# Variants of a minibinder against ribosome-binding factor A

The target was ribosome-binding factor A from Pseudomonadota.

Target sequence: MRGVDRTRRVGELIRRELASIIARVLTDRALGFISITAVLMSRDLQRARIFVTCLAAQKEHNAVVSQLNEQAAELRRALGSSLNLRRTPELTFEYDASIARGARLSRIIDELELDTREEEDGA

Starting binder sequence: PSVKEEFEEIERKSKSFEEAMKALYDLRYKVANQFIKRGFSEEGFEEFERIAREGIRKIGEKFGMDEQAAKNIAEDYIVNVKAIIEKAQ

The predicted pose of the binder on its target:
């Protein structure tokens, strides 16, 4: 219950700071405009799934995401330098294909990762 | 045409969110160049922020985007414009 509030607040901090870091670090590439639509934190705060959309990119979306993941360690180090977190989470980037459902997509992903039980089946 | 008018034109002409965002991508440089050419002013940038937040909110509303997602995109757009200005200096 209180962990949900901390997880959400940490995710919001990461979203804002990481968007700024990406804008500064990756602008010399043909990645287009990268926006972070959702951040899903693991319960132990050691891993963060970063959902992005890319606009006017000169590359396929999966190539943009692959490039972000290739630089994940560098981006994580910059994030750690910017935030006063006890431990900076590992970053994994994923493409958010549903622009109009960014927050809903994040909610659906959370429900799947929390448990594999079928609520429709098991209820 | 003013920045506000540019956002209004994009909203009016765009037939999809993707089309609107491609137009906003191009607008970034036009806006950034105005600040580079005329000199950066905090008051001017704050007015741009207000216009961008409202403009992107309206575009998101038009195309049925989640309100929070549209807010995140607006903030990231603003950060991106600022980064272009900072790198030119």
């Amino acid at each position: 219950m209180r962990g949900v509030d901390r997880t959400r607040r940490v995710g919001e901090l990461i979203r804002r700071e990481l968007a700024s870091i990406i804008a500064r670090v990756l602008t010399d590439r043909a990645l287009g405009f990268i926006s972070i639509t959702a951040v899903l934190m693991s319960r132990d705060l050691q891993r963060a799934r970063i959902f992005v959309t890319c606009l006017a990119a000169q590359k396929e979306h999966n190539a943009v995401v692959s490039q972000l993941n290739e630089q994940a360690a560098e981006l994580r180090r910059a994030l750690g330098s910017s935030l006063n977190l006890r431990r900076t989470p590992e970053l994994t980037f994923e493409y958010d294909a549903s622009i109009a459902r960014g927050a809903r997509l994040s909610r659906i992903i959370d429900e799947l990762e929390l448990d594999t039980r079928e609520e429709e089946d098991g209820a | 045409p003013s920045v506000k008018e540019e956002f209004e034109e994009i909203e009016r002409k765009s037939k999809s969110f993707e089309e609107a965002m491609k137009a906003l991508y191009d607008l970034r440089y036009k806006v950034a160049n105005q600040f580079i050419k005329r000199g950066f002013s905090e008051e001017g940038f704050e007015e741009f922020e207000r216009i961008a937040r409202e403009g992107i909110r309206k575009i998101g509303e038009k195309f049925g985007m989640d309100e929070q997602a549209a807010k995140n995109i607006a903030e990231d757009y603003i950060v991106n414009v600022k980064a272009i200005i900072e790198k030119a200096q």

All structures and binding effects described here were predicted by computation, and none was measured.

## 1. Y25F and D76N

Binder Y25, in helix 2, lay against target G32, F33 and A56. Binder D76, in helix 4, formed a salt bridge with target R15, touched F33, and hydrogen-bonded to S35 and the I36 backbone. The Y25F/D76N variant was predicted to bind far worse than the start, which remained the working design.

No reliable complex was obtained. Losing the charge that paired with target R15 was a plausible cause, although the missing tyrosine hydroxyl may also have mattered.

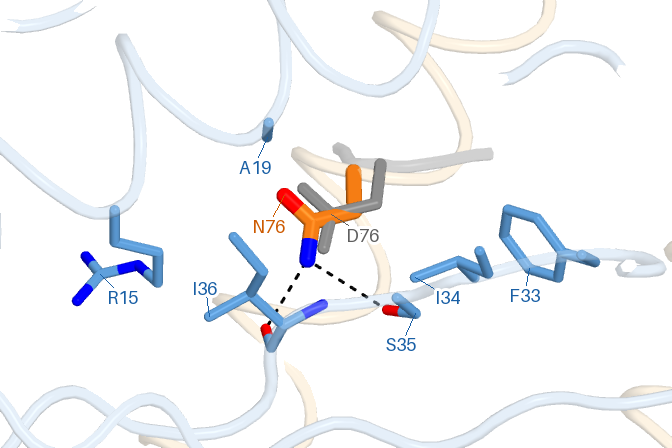
D76N near target R15, S35 and I36, with the old side chain in gray, the new one in orange and target residues in blue. These views use one predicted model apiece and draw its polar contacts as dashes; the description keeps to bonds found in a majority of the models.

## 2. V79K

Binder V79, in helix 4, rested on S20 in a target helix. The change to lysine, V79K, weakened predicted binding.

K79 only grazed S20, and the binder shifted. Its A69 and I73 gained contacts with target T37 and T53, respectively, while its A83 and K87 lost those with target A23 and R24. A positive charge probably suited this arginine-rich helix poorly.

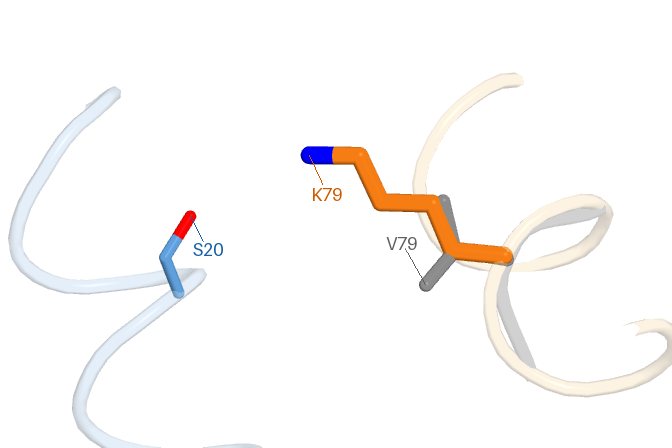
V79K beside target S20, with the old binder superimposed on the new pose.

## 3. A83V

Binder A83, in helix 4, touched target A23. In modelled binding, A83V made the binder superior to the working design, and it was carried forward.

V83 reached both A23 and R24 of the target, and binder E86 gained a salt bridge with R24. The added methyl groups probably covered the nonpolar stem of the arginine and may have positioned it for pairing.

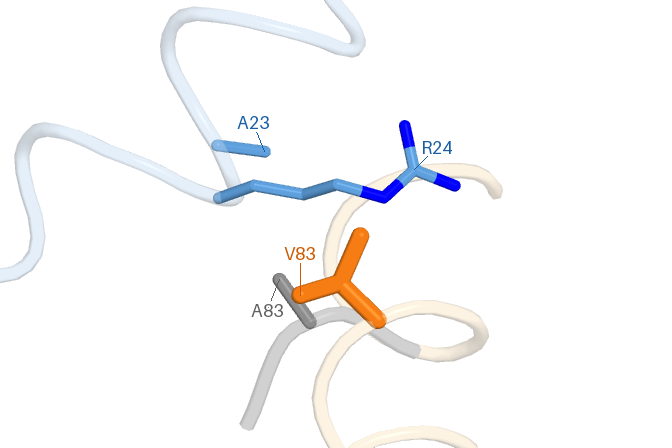
A83V beside target A23 and R24.

## 4. M65V

Binder M65, in a loop, lay against target I99. For M65V, binding was expected to rise, and the change joined A83V in the working design.

V65 made only marginal contact with I99, so the contacts did not explain the gain. A shorter, less flexible side chain may have suited the loop itself.

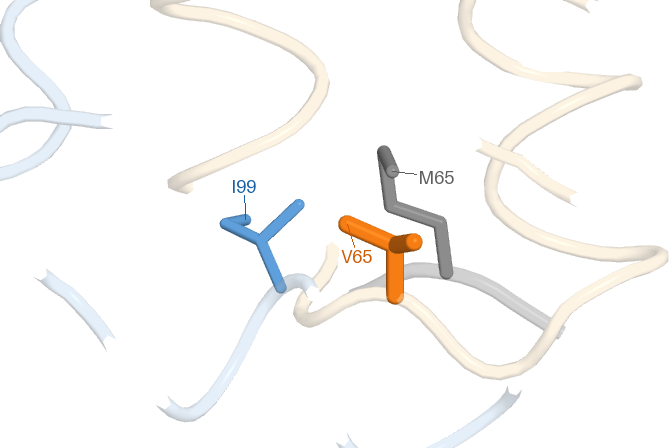
M65V near target I99.

## 5. V83W

Binder V83 contacted target A23 and R24. The V83W variant was predicted to bind worse than the working design.

W83 still touched R24 and hydrogen-bonded to the A23 backbone. However, target R24 lost its salt bridge with binder E86 and its backbone hydrogen bond with binder K87. The indole was probably too bulky to preserve these neighbouring interactions.

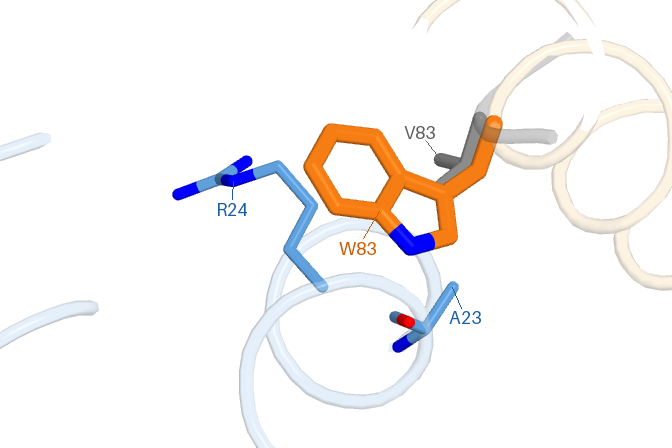
V83W beside target A23 and R24.

## 6. F17V and A69L

Binder F17, in helix 2, touched target I99, and binder A69, in helix 4, touched T37 on a target strand. Together, F17V and A69L greatly weakened computed binding.

Both contacts persisted, and binder L69 and M21 also reached I99. Target T37, however, lost its backbone hydrogen bond with binder N72 and its contact with binder I73. Leucine may have wedged helix 4 away from the strand, though its effect could not be separated from that of F17V.

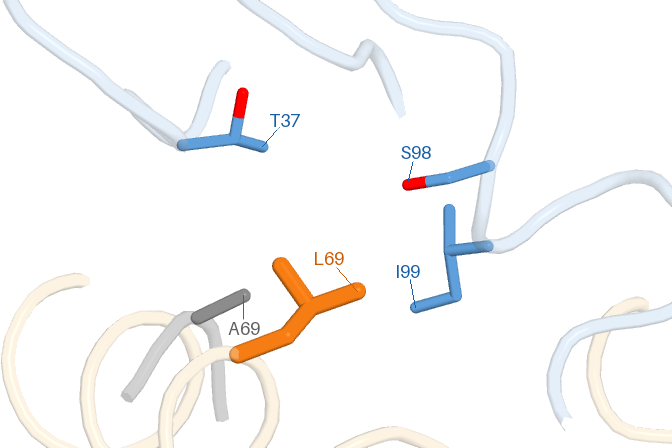
A69L among target T37, S98 and I99.

## 7. M21Y and D76L

Binder M21, in helix 2, lay against target F33 and L55, while binder D76 made polar bonds to target R15, S35 and I36. In predicted binding, M21Y with D76L left the binder far inferior to the working design.

The binder could not be placed reliably. Leucine could supply neither the charge nor the hydrogen bonds of aspartate, and tyrosine may have crowded the hydrophobic patch. Either change could have been responsible.

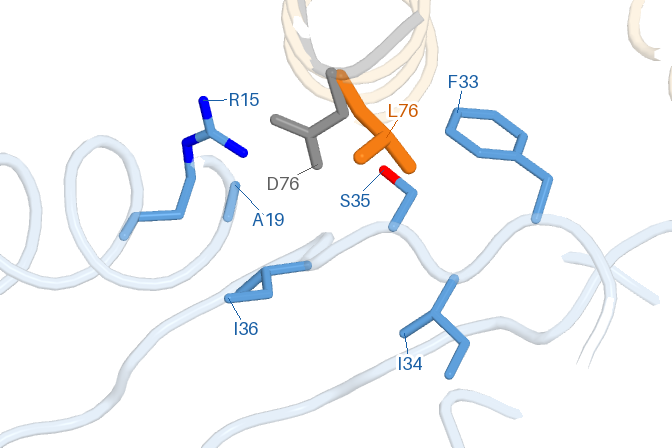
D76L near target R15, S35 and I36, with the variant superimposed on the earlier design's pose.

## 8. N72V

Binder N72, in helix 4, touched target R15 and hydrogen-bonded to the T37 backbone. For N72V, binding was expected to fall sharply.

V72 still touched R15, but its side chain could not form the hydrogen bond, and binder I73 lost contact with T37. The asparagine amide had probably helped hold helix 4 against the target strand.

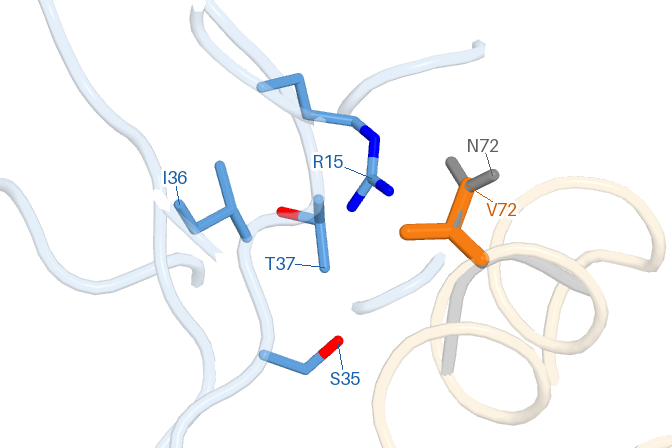
N72V near target R15 and T37, with the old binder superimposed on the new pose.

## 9. V79R

Binder V79 sat against target S20. The V79R variant was modelled to bind far worse than the working design.

R79 contacted target A19 and S20 but brought its positive charge close to target R15 and R16. Repulsion probably outweighed the added packing, consistent with the result for lysine.

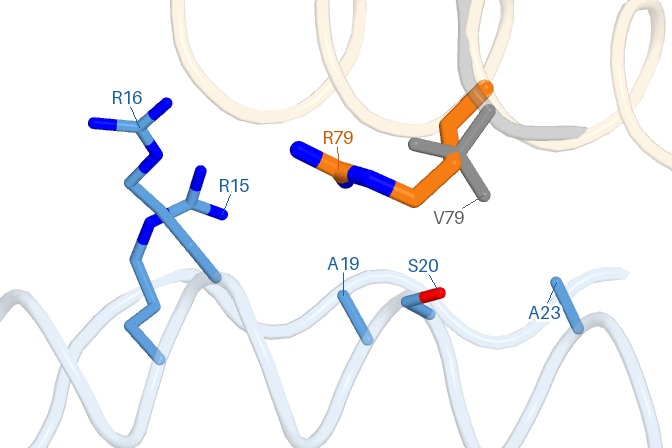
V79R among target R15, R16, A19 and S20.

## 10. I73L

Binder I73, in helix 4, rested on the target strand residues T37 and T53. The isomeric change I73L weakened predicted binding.

L73 touched target F33 instead. Because size and hydrophobicity were preserved, the branching of isoleucine probably fitted the strand surface better.

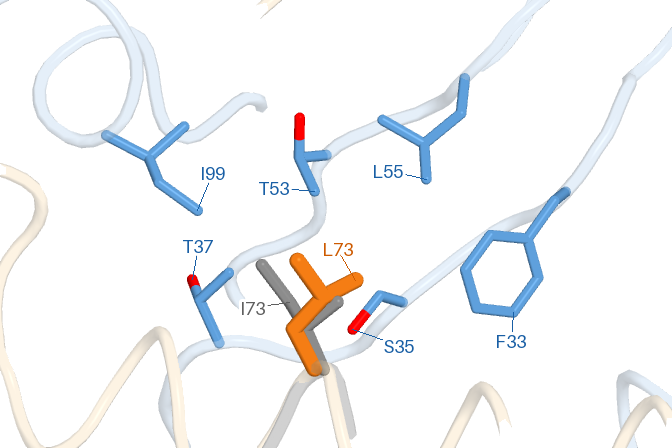
I73L among target F33, T37 and T53.

## 11. Y29L and E75V

Binder Y29, in helix 2, had no persistent target contact, and binder E75, in helix 4, only brushed target R15. In computed binding, Y29L with E75V made the binder inferior to the working design.

The contacts were essentially unchanged and did not explain the loss. Removing a negative charge near R15, or placing valine in a helix, may have contributed.

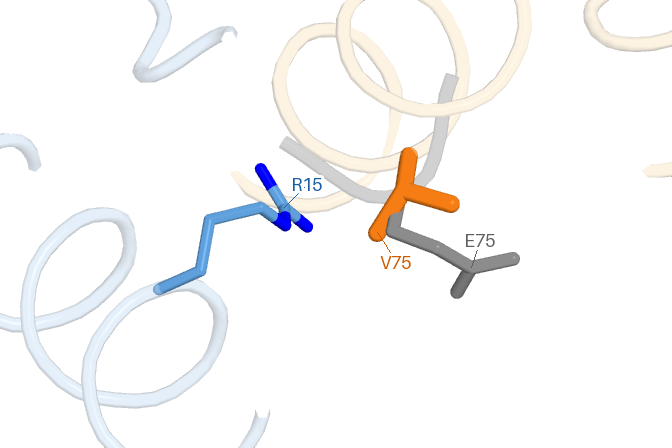
E75V near target R15.

## 12. V83S and K87F

Binder V83 touched target A23 and R24. Binder K87, a turn further along helix 4, lay against R24 and hydrogen-bonded to its backbone. For V83S with K87F, binding was expected to fall steeply.

S83 retained only A23, F87 made no lasting target contact, and binder N80 lost target F33. Together, the changes probably loosened this end of the helix by releasing R24.

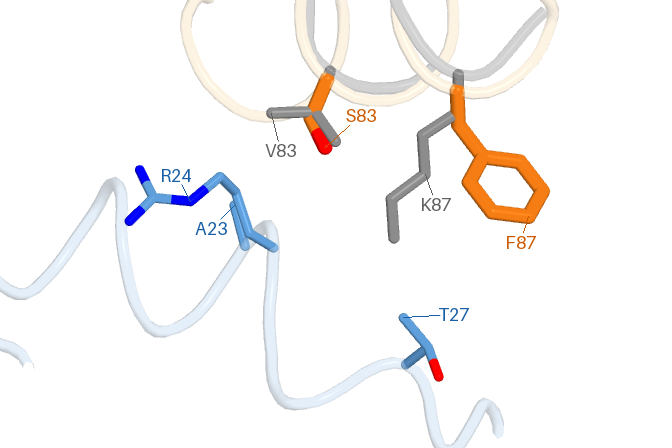
V83S and K87F near target A23, R24 and T27.

## 13. Y25R and D76N

Binder Y25 covered target G32, F33 and A56, while binder D76 engaged target R15, F33, S35 and I36. The Y25R/D76N variant was predicted to bind far worse than the working design.

R25 touched only F33, N76 touched only S35, and binder N80 lost F33. The salt bridge and hydrogen bonds of D76 were gone. As in variants 1 and 7, this suggested an important role for the aspartate, although it was not changed alone.

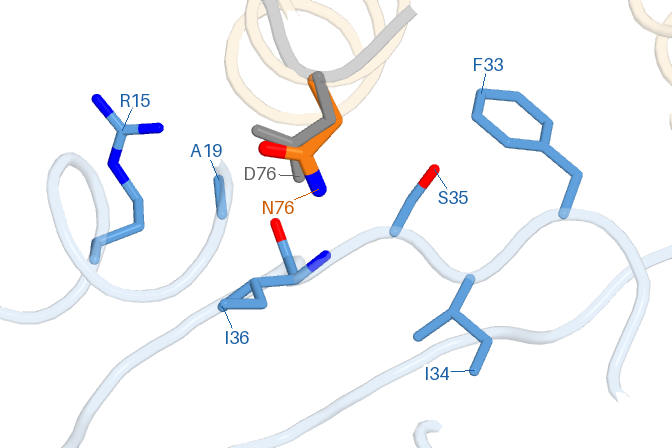
D76N near target R15, F33, S35 and I36.

## 14. V83A

Binder V83 spanned target A23 and R24. The reversion V83A weakened modelled binding.

A83 reached only A23, and the salt bridge between binder E86 and target R24 disappeared. This mirrored variant 3 and supported the inference that valine stabilized the neighbouring ion pair.

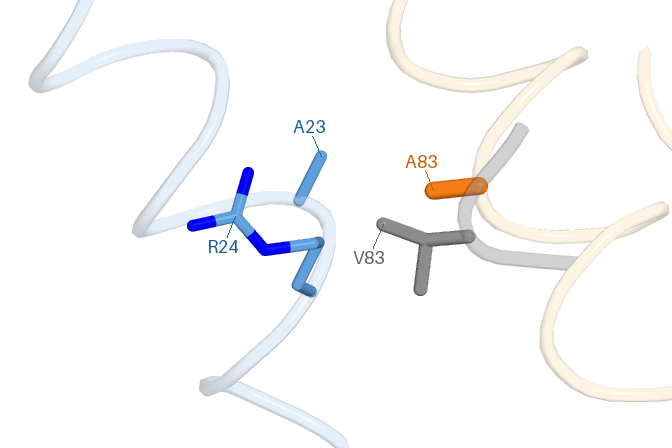
V83A beside target A23 and R24.

## 15. E86K

Binder E86, in helix 4, formed a salt bridge with target R24. In predicted binding, E86K made the binder inferior to the working design.

K86 had no stable target contact. Reversing the charge removed an attraction to R24, which probably accounted for the loss.

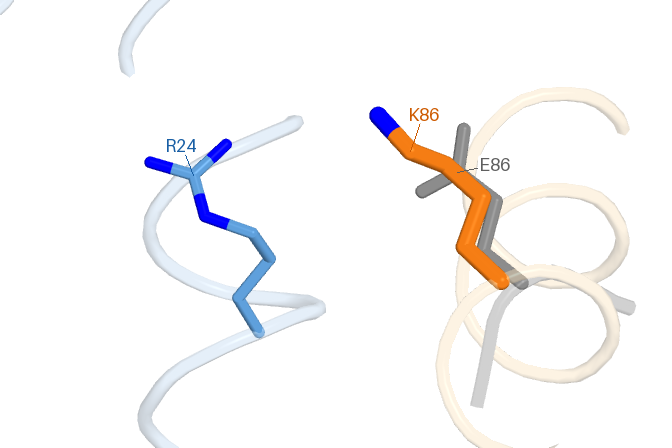
E86K near target R24.

## 16. N80F and K87S

Binder N80, in helix 4, touched target F33, and binder K87 contacted target R24 and hydrogen-bonded to its backbone. For N80F with K87S, binding was expected to hold roughly steady, and neither change was kept.

F80 still touched F33, whereas S87 made no lasting target contact. Either K87 was dispensable with V83 present, or aromatic packing by F80 offset its loss.

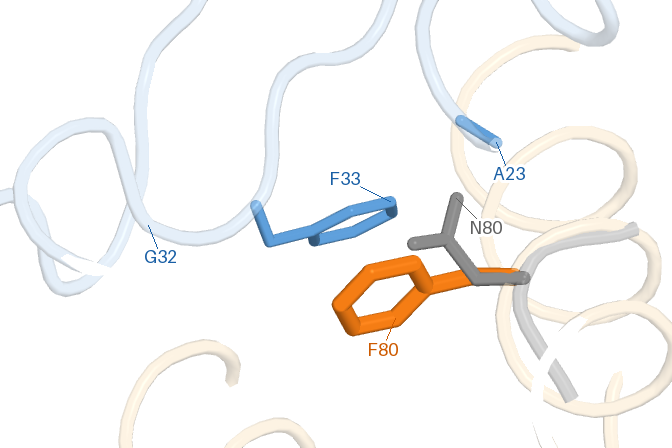
N80F near target A23, G32 and F33.

## 17. Y29R

Binder Y29 had no consistent partner on the target. The Y29R variant was predicted to bind about as well as the working design and was not adopted.

The new arginine likewise made no persistent target contact, which probably explained why it was tolerated.

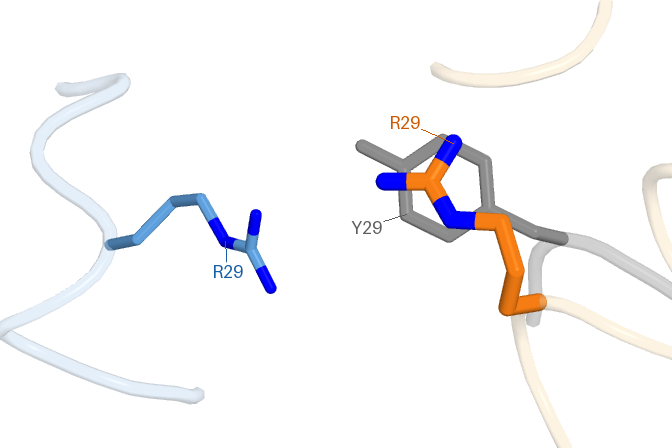
Binder change Y29R near the target's own R29.

## 18. Y77P

Binder Y77, within helix 4, lay against target F33. The change to proline, Y77P, greatly weakened computed binding.

No dependable binding geometry emerged. Proline removed the aromatic ring and a backbone hydrogen-bond donor, so it probably both cost the F33 contact and distorted the helix.

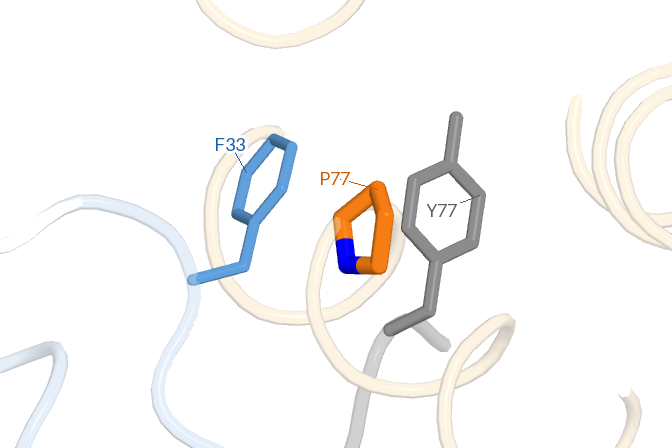
Y77P near target F33.

## 19. R28F and V79L

Binder R28, in helix 2, sat close to the similarly charged target R29, and binder V79 touched target S20. In predicted binding, R28F with V79L made the binder far superior to the working design, and both changes were kept.

F28 settled against target F33, and L79 spanned target A19, S20 and A23. Binder K22, Y29 and I73 gained contacts with target L55, F33 and S35, respectively, although binder D76 lost its hydrogen bond to S35. Relief of repulsion and broader hydrophobic packing probably both helped, but the two changes were not tested separately.

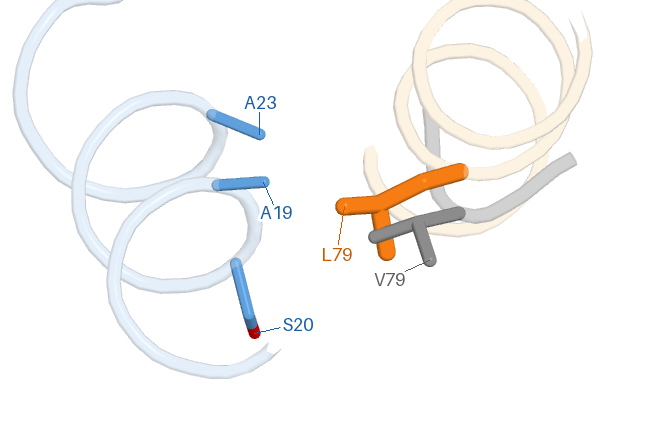
V79L beside target A19, S20 and A23.

## Final design and target preferences

The best design carried R28F, M65V, V79L and A83V. It was predicted to bind far better than the start, with a confidently modelled interface.

Final binder sequence: PSVKEEFEEIERKSKSFEEAMKALYDLFYKVANQFIKRGFSEEGFEEFERIAREGIRKIGEKFGVDEQAAKNIAEDYILNVKVIIEKAQ

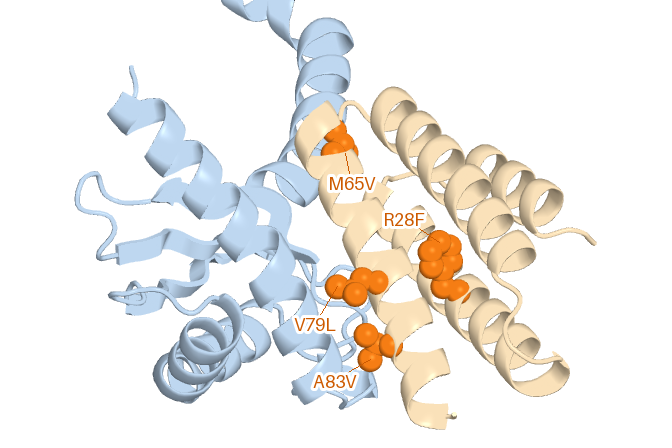
The whole final complex, with the target in pale blue, the binder in pale orange and side chains that differ from the start as orange spheres.

The predictions favored a binder that surrounded target F33 with aromatic and hydrophobic side chains, including Y25, F28, Y29, Y77 and I84, while binder F17 and M21 covered target L55. Beside this patch they favored polar residues: asparagine at binder position 72 for the target T37 backbone and, judging from paired changes, aspartate at 76 for target R15 and the I36 backbone. Isoleucine was preferred to leucine at binder position 73.

Along the target's arginine-rich helix, the predictions favored medium-sized aliphatic residues, leucine at binder position 79 and valine at 83, with glutamate at 86 to pair with target R24. Valine was also preferred at binder loop position 65, for reasons the contacts left open. They disfavored positive charge at binder positions 79 and 86, and possibly 28, as well as alanine or tryptophan at 83, proline at 77, and nonpolar replacement of the side chains that bonded to the target strand.